Student: The target is [ribosomal protein bS18]-alanine N-acetyltransferase from Eubacteriales.

Target sequence: MITVRAMQVKDAEQVSELERMIFSQPWSYQGFVDSLSLPNTVFLVAEENNKILGYIGMYLSIDEGEITNVAVSPEMRCHGIGGMLLAEAKKEAESRSVGRIVLEVRCSNDIAIRLYERNGFVNHGVRKGFYELPKEDAYIMIYGQ

Starting binder: QFKIIVPPGLTSEELLSLFVKYYKQMMKEVKEAAERGEDAEKLYREYDKKLKKLWRKIKRAKNDSEPQ

Here is the predicted structure of the unmutated complex.
């Protein structure tokens, strides 16, 4: 049915298209391809029959995983895909002995905050003015506290 | 000793390009330090701190649109 797996070069076109729908500064096809070449970046896709429904990206630093985003196709929102992506990201971090995952989220993004809370992330503070368009603070949320 | 130089005003994609460049530079320098019998682990930790900061700049730049 729906599975989560490592992102491959063949996925980069669909992932970059999804980026353009969601983010003001999307990564290109080549940006994803270049990132996939790095051993300590983790990119996962949620897919069904080679249709990309969402993805997650994370840099595994020494002490923690640093999630950039959890992106889900607008038509597939509220179908548990974000949780599936987060669950697999946790397994990847654990497999590399990284016990903590950190992310930022707009303070107004109640839907994403609830998703992270349901998946074991806890609010640990605020980065003032982290976002600029529009200007907004970010909550710092941590899993594996 | 290395420096990570981040010009102002870069897009998320341009920041990503710098991250890829410096990550590859780190891998090379850490390997060479190990071959010379130097403290490669300390060098890796120093790079990691700076690469993590650069990754956060990428996160900020990328997520200035609609929330997920």
């Amino acid at each position: 049915m729906i599975t989560v797996r490592a992102m491959q070069v063949k996925d980069a076109e669909q992932v970059s298209e999804l980026e353009r729908m969601i983010f003001s500064q999307p990564w290109s096809y080549q940006g994803f391809v270049d990132s996939l070449s790095l051993p300590n970046t983790v990119f996962l896709v949620a897919e069904e029959n080679n249709k990309i429904l969402g993805y997650i990206g994370m840099y595994l630093s020494i002490d923690e995983g640093e999630i950039t985003n959890v992106a889900v196709s607008p038509e597939m929102r509220c179908h548990g895909i974000g949780g599936m992506l987060l669950a697999e990201a946790k397994k990847e971090a654990e497999s590399r002995s990284v016990g903590r995952i950190v992310l930022e989220v707009r303070c107004s993004n109640d839907i994403a905050i609830r998703l992270y809370e349901r998946n074991g992330f806890v609010n640990h503070g605020v980065r003032k003015g982290f976002y600029e368009l529009p200007k907004e603070d970010a909550y710092i949320m941590i899993y594996g506290q | 000793q290395f420096k990570i130089i981040v010009p102002p005003g870069l897009t998320s994609e341009e920041l990503l390009s710098l991250f890829v460049k410096y990550y590859k530079q780190m891998m090379k320098e850490v390997k060479e330090a190990a071959e010379r019998g130097e403290d490669a682990e300390k060098l890796y930790r120093e790079y990691d701190k700076k690469l993590k900061k650069l990754w956060r700049k990428i996160k900020r730049a990328k997520n200035d649109s609609e929330p997920q």

Tutor: Every structure and outcome here is a computed prediction, with no lab measurement behind it.

Student: Would changing the binder's tyrosine 23 to phenylalanine, arginine 45 to serine and glutamate 66 to aspartate be preferred over the starting baseline?

Tutor: No, predicted binding is about equal, so the baseline stays. In the first helix, Phe23 still lies against target Leu38 and Pro39 but cannot hydrogen-bond to Asn40. In the second, Ser45 nearly loses target Ile62, while Asp66 in the tail reaches target Ser24. Gains and losses may cancel.

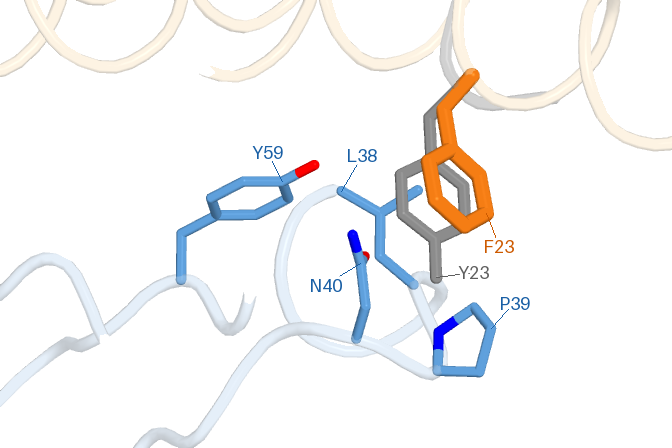
Tyrosine 23 (old side chain, gray) to phenylalanine (new, orange), with target Leu38, Pro39, Asn40 and Tyr59 (blue). Here and below, any dashes link polar atoms that lie close in one sampled model; some don't hold up in repeat predictions, and the text doesn't count them.

Student: How does aspartate 64 to asparagine, with serine 65 to glycine, stack up?

Tutor: Roughly level in the prediction, so neither is kept. At the second helix's end, neutral Asn64 loses the salt bridge to target Arg106. The positions swap partners, perhaps compensating: Asn64 bonds to target Ser24, and Gly65 to Leu133.

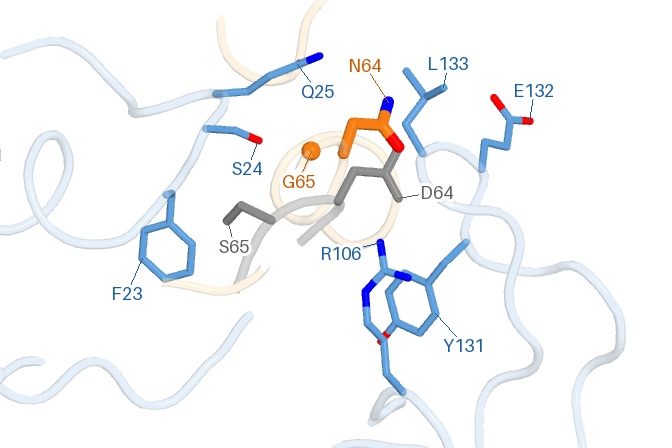
Aspartate 64 to asparagine and serine 65 to glycine, with target Ser24, Arg106 and Leu133.

Student: Would I miss a better binder by dropping arginine 56 to valine, lysine 62 to proline and glutamate 66 to aspartate?

Tutor: No, that mutant is predicted to bind about the same. The second helix loses salt bridges from Arg56 to target Glu64 and Glu66, and from Lys62 to Glu19. The binder shifts, and nonpolar contacts may make up the difference: Val56 meets target Phe130, and Pro62 meets Ile22 and Phe23.

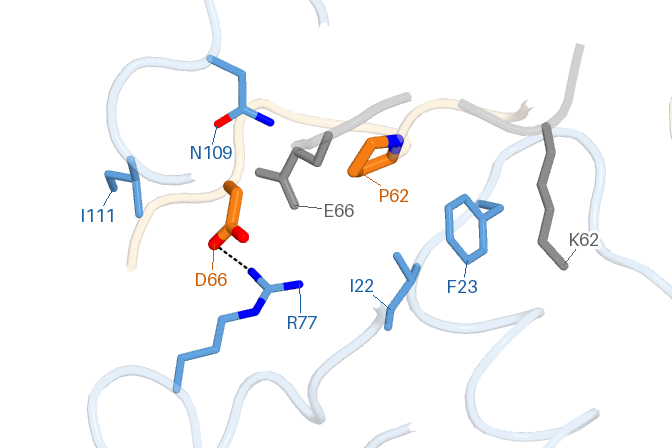
Lysine 62 to proline and glutamate 66 to aspartate, with the old binder overlaid on the new pose near target Ile22, Phe23 and Asn109.

Student: Does changing arginine 45 to tyrosine, isoleucine 58 to tryptophan and lysine 59 to asparagine sacrifice binding strength?

Tutor: Yes, predicted strength falls. Tyr45 keeps target Ile62, and Trp58 adds Thr68 to its Trp27 contact. Asn59 loses salt bridges to target Glu66 and Glu104, and binder Lys62 slips off Trp27. No single change can be blamed.

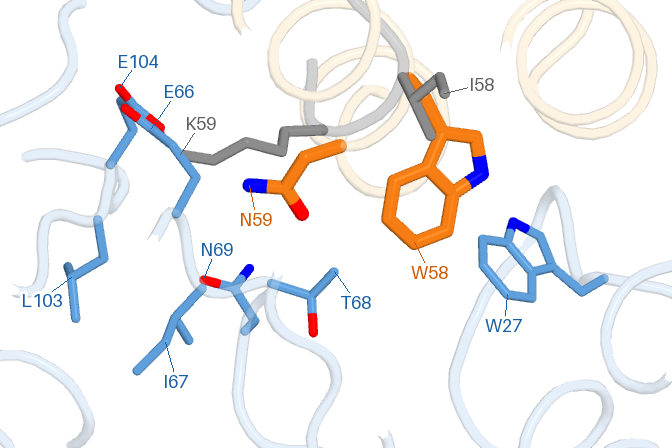
Lysine 59 to asparagine and isoleucine 58 to tryptophan, with target Trp27, Glu66, Thr68 and Glu104.

Student: Would glutamate 13 to aspartate, with lysine 59 to alanine, be preferred?

Tutor: Yes, it is predicted to bind better and becomes the baseline. In the first helix, the shorter Asp13 keeps the hydrogen bonds to target Ser28 and adds contact with Trp27. Ala59 touches only target Thr68, so the lysine's salt bridges appear dispensable, and their loss alone is unlikely to explain the previous mutant.

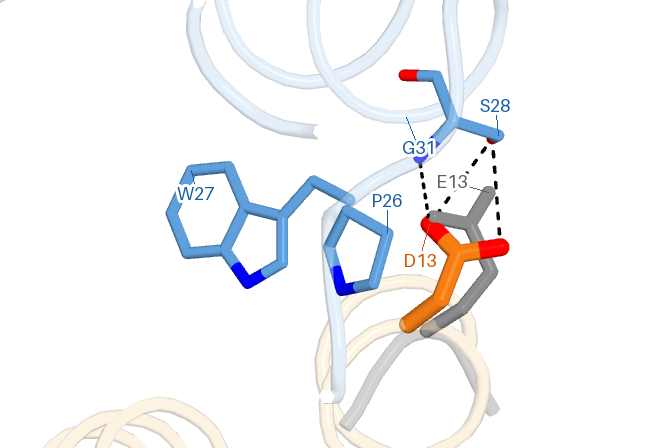
Glutamate 13 to aspartate, with target Trp27 and Ser28.

Student: How do valine 20 to glutamate, lysine 24 to glutamate and arginine 60 to methionine compare?

Tutor: They fall behind in predicted binding. Val20 rested on target Asp34 and Leu38, and Glu20 puts a negative charge beside that aspartate, probably causing repulsion. Glu24, a helical turn along, lets go of Leu38. Met60 keeps target Phe130 but loses Tyr131.

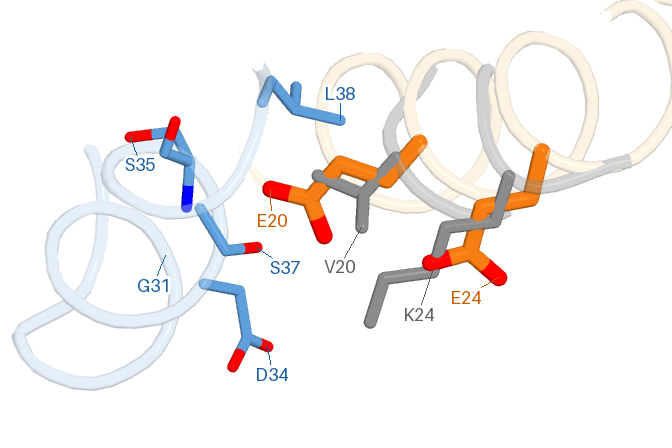
Valine 20 and lysine 24 to glutamate, with target Asp34, Ser35 and Leu38.

Student: Would I miss a better binder by dropping arginine 60 to lysine, lysine 62 to leucine and proline 67 to lysine?

Tutor: Yes, predicted binding improves, and this is the new baseline. Lys60 forms a salt bridge with target Glu132. Leu62 gives up the bridge to target Glu19 but offers a nonpolar surface to Phe23 and Trp27. Where proline had no lasting contact, Lys67 lies along target Met21 to Ser24 and bonds to the backbones of Arg20 and Ile22. Unlike proline, it has a backbone NH to donate, which may help anchor the tail, though the three changes share the credit.

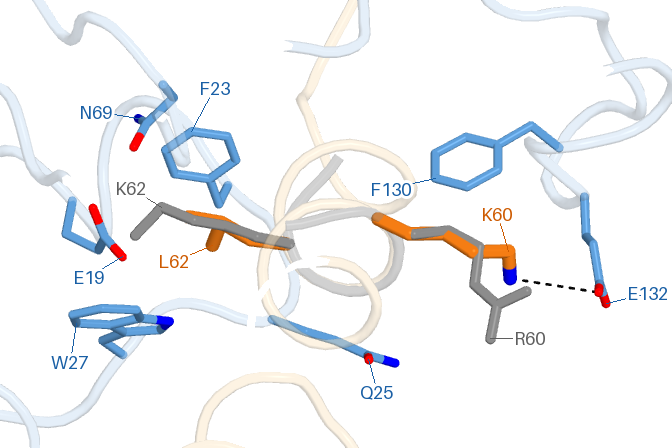
Lysine 62 to leucine and arginine 60 to lysine, with target Phe23, Trp27, Phe130 and Glu132.

Student: Does aspartate 13 to isoleucine, with serine 65 to leucine, cost binding strength?

Tutor: Yes, the predicted loss is large. Ile13 cannot make the side-chain hydrogen bonds to target Ser28 and touches Pro26 instead. Leu65 leaves target Ser24 and Gln25 for Leu133 and Pro134. Both sites seem to suit small polar residues.

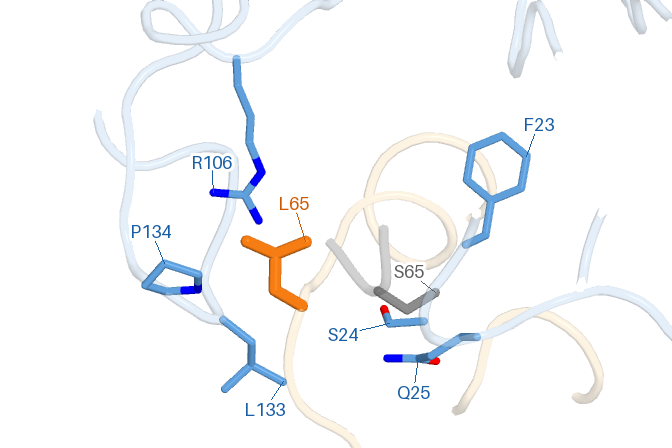
Serine 65 to leucine, with target Ser24, Gln25, Leu133 and Pro134.

Student: Would leucine 16 to methionine, glutamate 66 to arginine and lysine 67 to arginine be preferred?

Tutor: No, the baseline is predicted to bind better. Met16, in the first helix, trades target Gly31 for Ser35. The arginines add hydrogen bonds, but binder Trp55 and Leu62 both lose target Trp27, which may matter more.

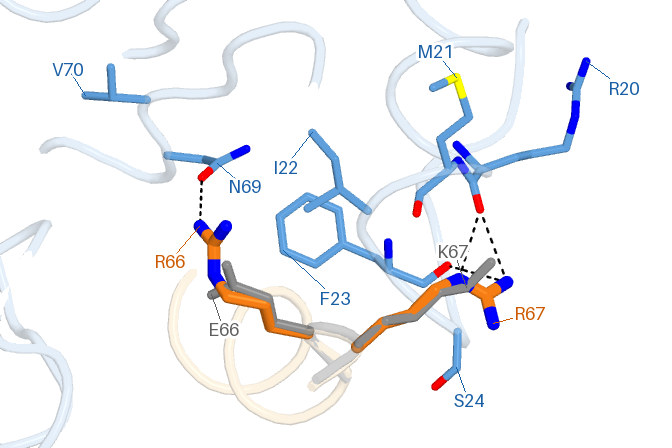
Lysine 67 and glutamate 66 to arginine, with target Arg20 through Ser24 and Asn69.

Student: Where does aspartate 13 to leucine, with aspartate 48 to glutamate, stand?

Tutor: Behind the baseline, by prediction. Glu48, in the second helix, keeps its bonds to target Tyr59 and Ile62. Leu13 abandons target Ser28 for Met21, Phe23 and Phe32, while binder Ser12 and Leu16 lose Trp27. Aspartate probably helps hold the first helix in place.

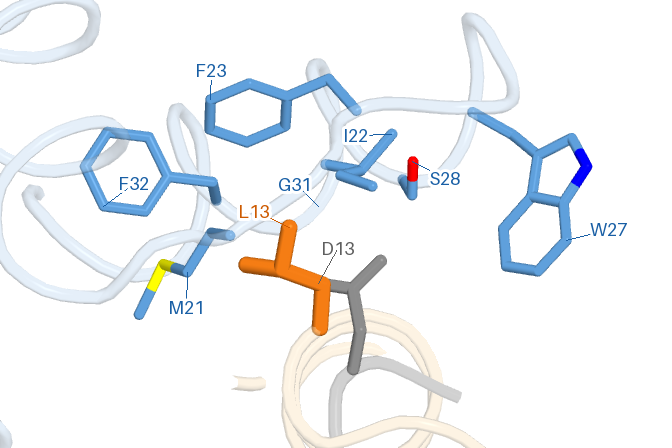
Aspartate 13 to leucine, with target Met21, Phe23, Ser28 and Phe32.

Student: Would I miss anything by dropping lysine 60 to glutamine and lysine 67 to glutamate?

Tutor: No, predicted binding declines. Gln60 keeps target Phe130 but loses the Glu132 salt bridge. Glu67 only grazes target Ser24, perhaps because a carboxylate cannot donate hydrogen bonds to the backbone carbonyls there.

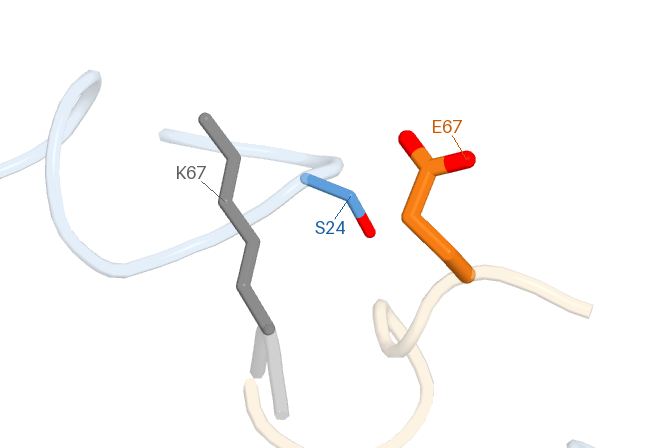
Lysine 67 to glutamate, with the old binder overlaid on the new pose near target Ser24.

Student: Does tyrosine 23 to lysine, with aspartate 48 to glutamate, sacrifice strength?

Tutor: Yes, the modelled binding weakens. Lys23 still bonds to target Asn40 but no longer covers Pro39, and binder Tyr44 loses its Asn40 bond. Since phenylalanine was tolerated, the ring may be what counts. However, Glu48 appears in both this mutant and an earlier weaker one, so it could contribute.

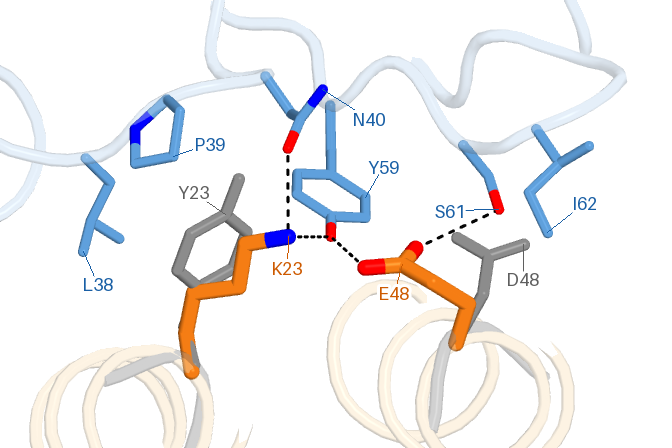
Tyrosine 23 to lysine and aspartate 48 to glutamate, with target Pro39, Asn40, Tyr59 and Ile62.

Student: Would isoleucine 58 to leucine, with leucine 62 to asparagine, be preferred?

Tutor: No, the prediction favors the baseline. Leu58 keeps target Trp27. Asn62 loses that ring and bonds to target Glu19, Gln25 and Asn69. Polar groups must shed water to make such bonds, so these may not repay the lost nonpolar contact.

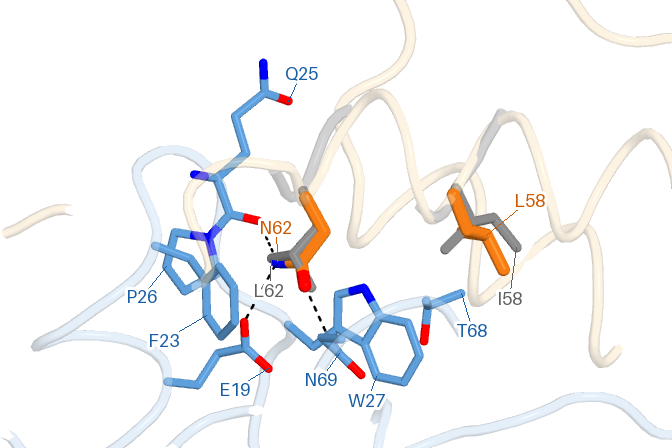
Leucine 62 to asparagine and isoleucine 58 to leucine, with target Glu19, Phe23, Trp27 and Asn69.

Student: How does leucine 62 to tryptophan, with serine 65 to methionine, measure up?

Tutor: Far behind in predicted binding. Bulky Trp62 reaches target Glu19, Tyr55 and Thr68 but loses Trp27. Met65 leaves target Ser24 and Gln25 for Leu133, and binder Lys67 loses Arg20 and Met21. The extra bulk may pry the tail loose.

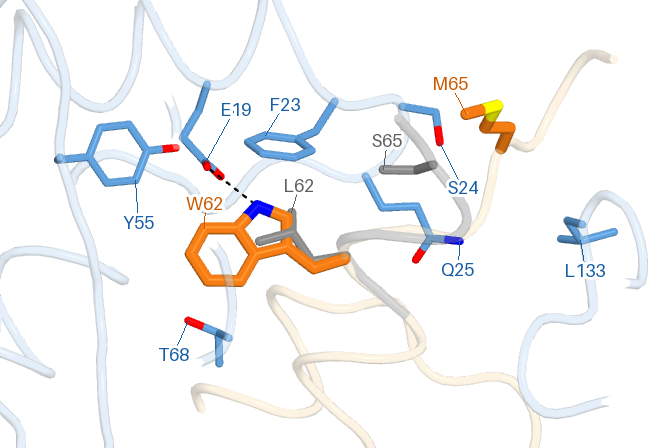
Leucine 62 to tryptophan and serine 65 to methionine, with target Glu19, Phe23, Ser24 and Leu133.

Student: Would dropping aspartate 64 to isoleucine and serine 65 to proline mean missing a better binder?

Tutor: No, binding is expected to decline. Ile64 loses the salt bridge to target Arg106, and Pro65 loses the bonds to Ser24 and Gln25. Asparagine and glycine were tolerated here on an earlier baseline, so these stiffer, nonpolar residues may suit the helix end less well.

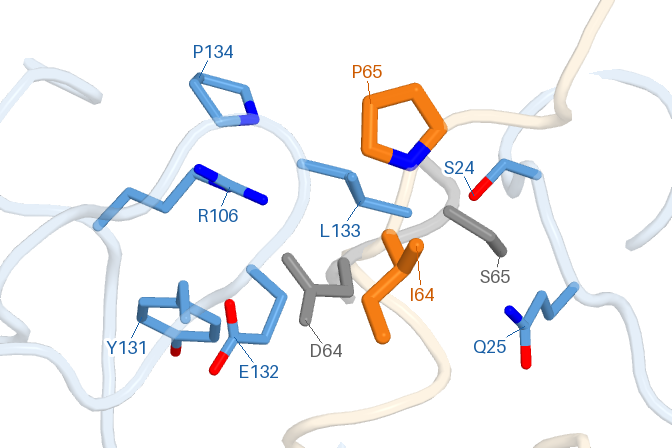
Aspartate 64 to isoleucine and serine 65 to proline, with target Ser24, Gln25, Arg106 and Leu133.

Student: Does valine 20 to alanine, with lysine 67 to leucine, give up strength?

Tutor: Yes, predicted strength drops. The smaller Ala20 keeps target Leu38 but loses Asp34. Leu67 retains the backbone bond to target Ile22 but has no amine to offer Arg20's backbone, and binder Ser65 loses Gln25. A backbone bond alone seems insufficient for the tail.

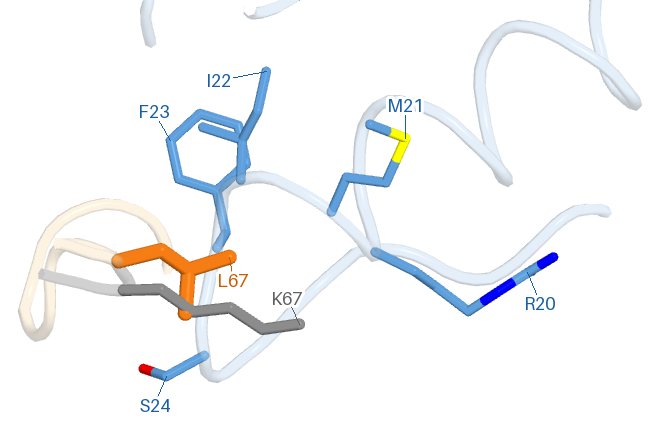
Lysine 67 to leucine, with target Arg20 through Ser24.

Student: Would aspartate 13 to serine, valine 20 to aspartate and asparagine 63 to phenylalanine be preferred?

Tutor: No, predicted binding is far worse, and the binder's placement is too uncertain to read contacts from. In the baseline, these positions meet target Ser28, Asp34 and the Thr68 backbone, respectively. Another acid near Asp34 is a possible cause, but that is a guess.

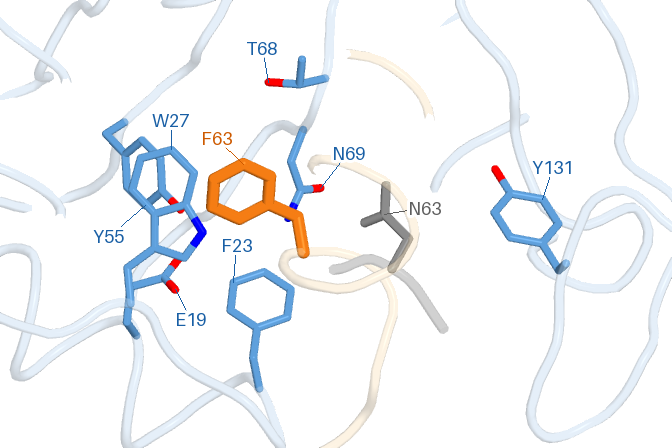
Asparagine 63 to phenylalanine, with target Phe23, Trp27, Thr68 and Asn69.

Student: How does phenylalanine 19 to tyrosine, with tyrosine 44 to alanine, compare?

Tutor: It trails in the prediction. Tyr19, in the first helix, keeps target Leu38 and Tyr59 and adds a bond to Asn40. But Ala44, in the second, loses Asn40 and Ile62, and binder Tyr23 also loses its Asn40 bonds. The new hydroxyl apparently cannot replace that network.

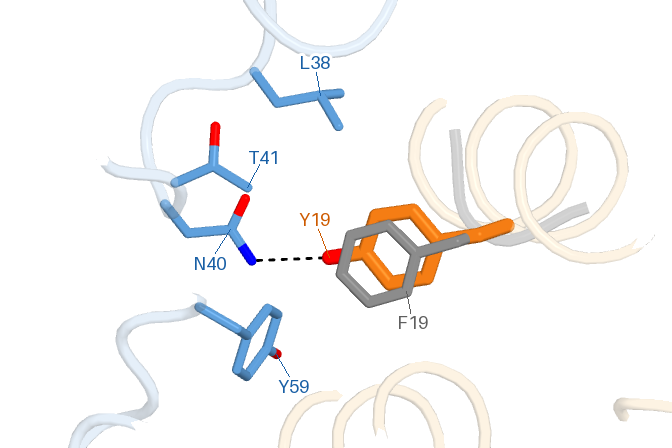
Phenylalanine 19 to tyrosine, with target Leu38, Asn40 and Tyr59.

Student: Would I miss a better binder by dropping tryptophan 55 to threonine and leucine 62 to methionine?

Tutor: No, predicted binding weakens. Met62 keeps target Phe23 and Trp27. Trp55 spanned target Trp27, Thr41, Met58, Tyr59, Glu66 and Thr68, whereas Thr55 reaches only Tyr59, probably leaving a hollow. Binder Arg56 also loses its salt bridges to target Glu64 and Glu66.

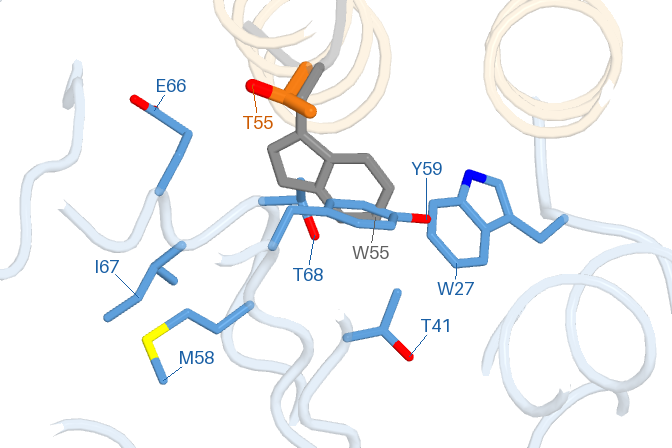
Tryptophan 55 to threonine, with target Trp27, Met58, Tyr59 and Thr68.

Student: Which design is best overall?

Tutor: The baseline carrying Asp13, Ala59, Lys60, Leu62 and Lys67. It is predicted to bind far better than the start, with a confidently modelled interface.

Final binder: QFKIIVPPGLTSDELLSLFVKYYKQMMKEVKEAAERGEDAEKLYREYDKKLKKLWRKIAKALNDSEKQ

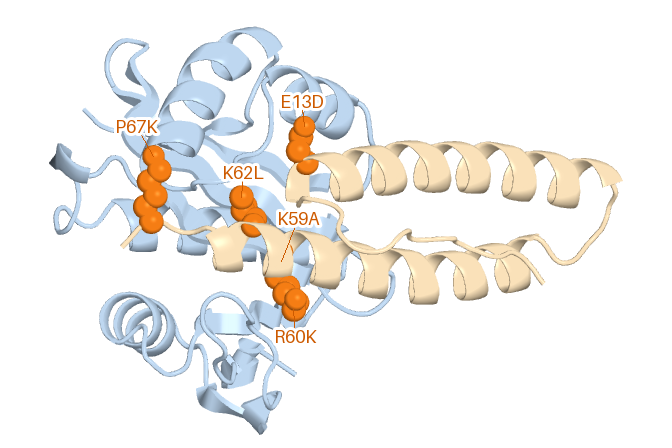
The final complex, with the target pale blue, the binder pale orange and the changed side chains as orange spheres.

Student: What does this target want from a binder?

Tutor: The predictions favor nonpolar cover for target Trp27, from binder Leu16, Trp55, Ile58 and Leu62, with a large ring at 55 and moderate size at 62. Around target Leu38 and Asn40, they favor Phe19, Val20, an aromatic at 23 and Tyr44.

The favored polar anchors are binder Asp13 at target Ser28, Asp48 at Tyr59, Lys60 at Glu132 and Asp64 at Arg106. A small Ser65 and Lys67 hold the target's Arg20 to Gln25 stretch, while alanine suffices at 59.

They disfavor acids at binder positions 20 and 67, greasy residues at 13 and 65, and trading Trp27 contact for extra hydrogen bonds. Because the changes came in groups, each single-position preference remains an inference.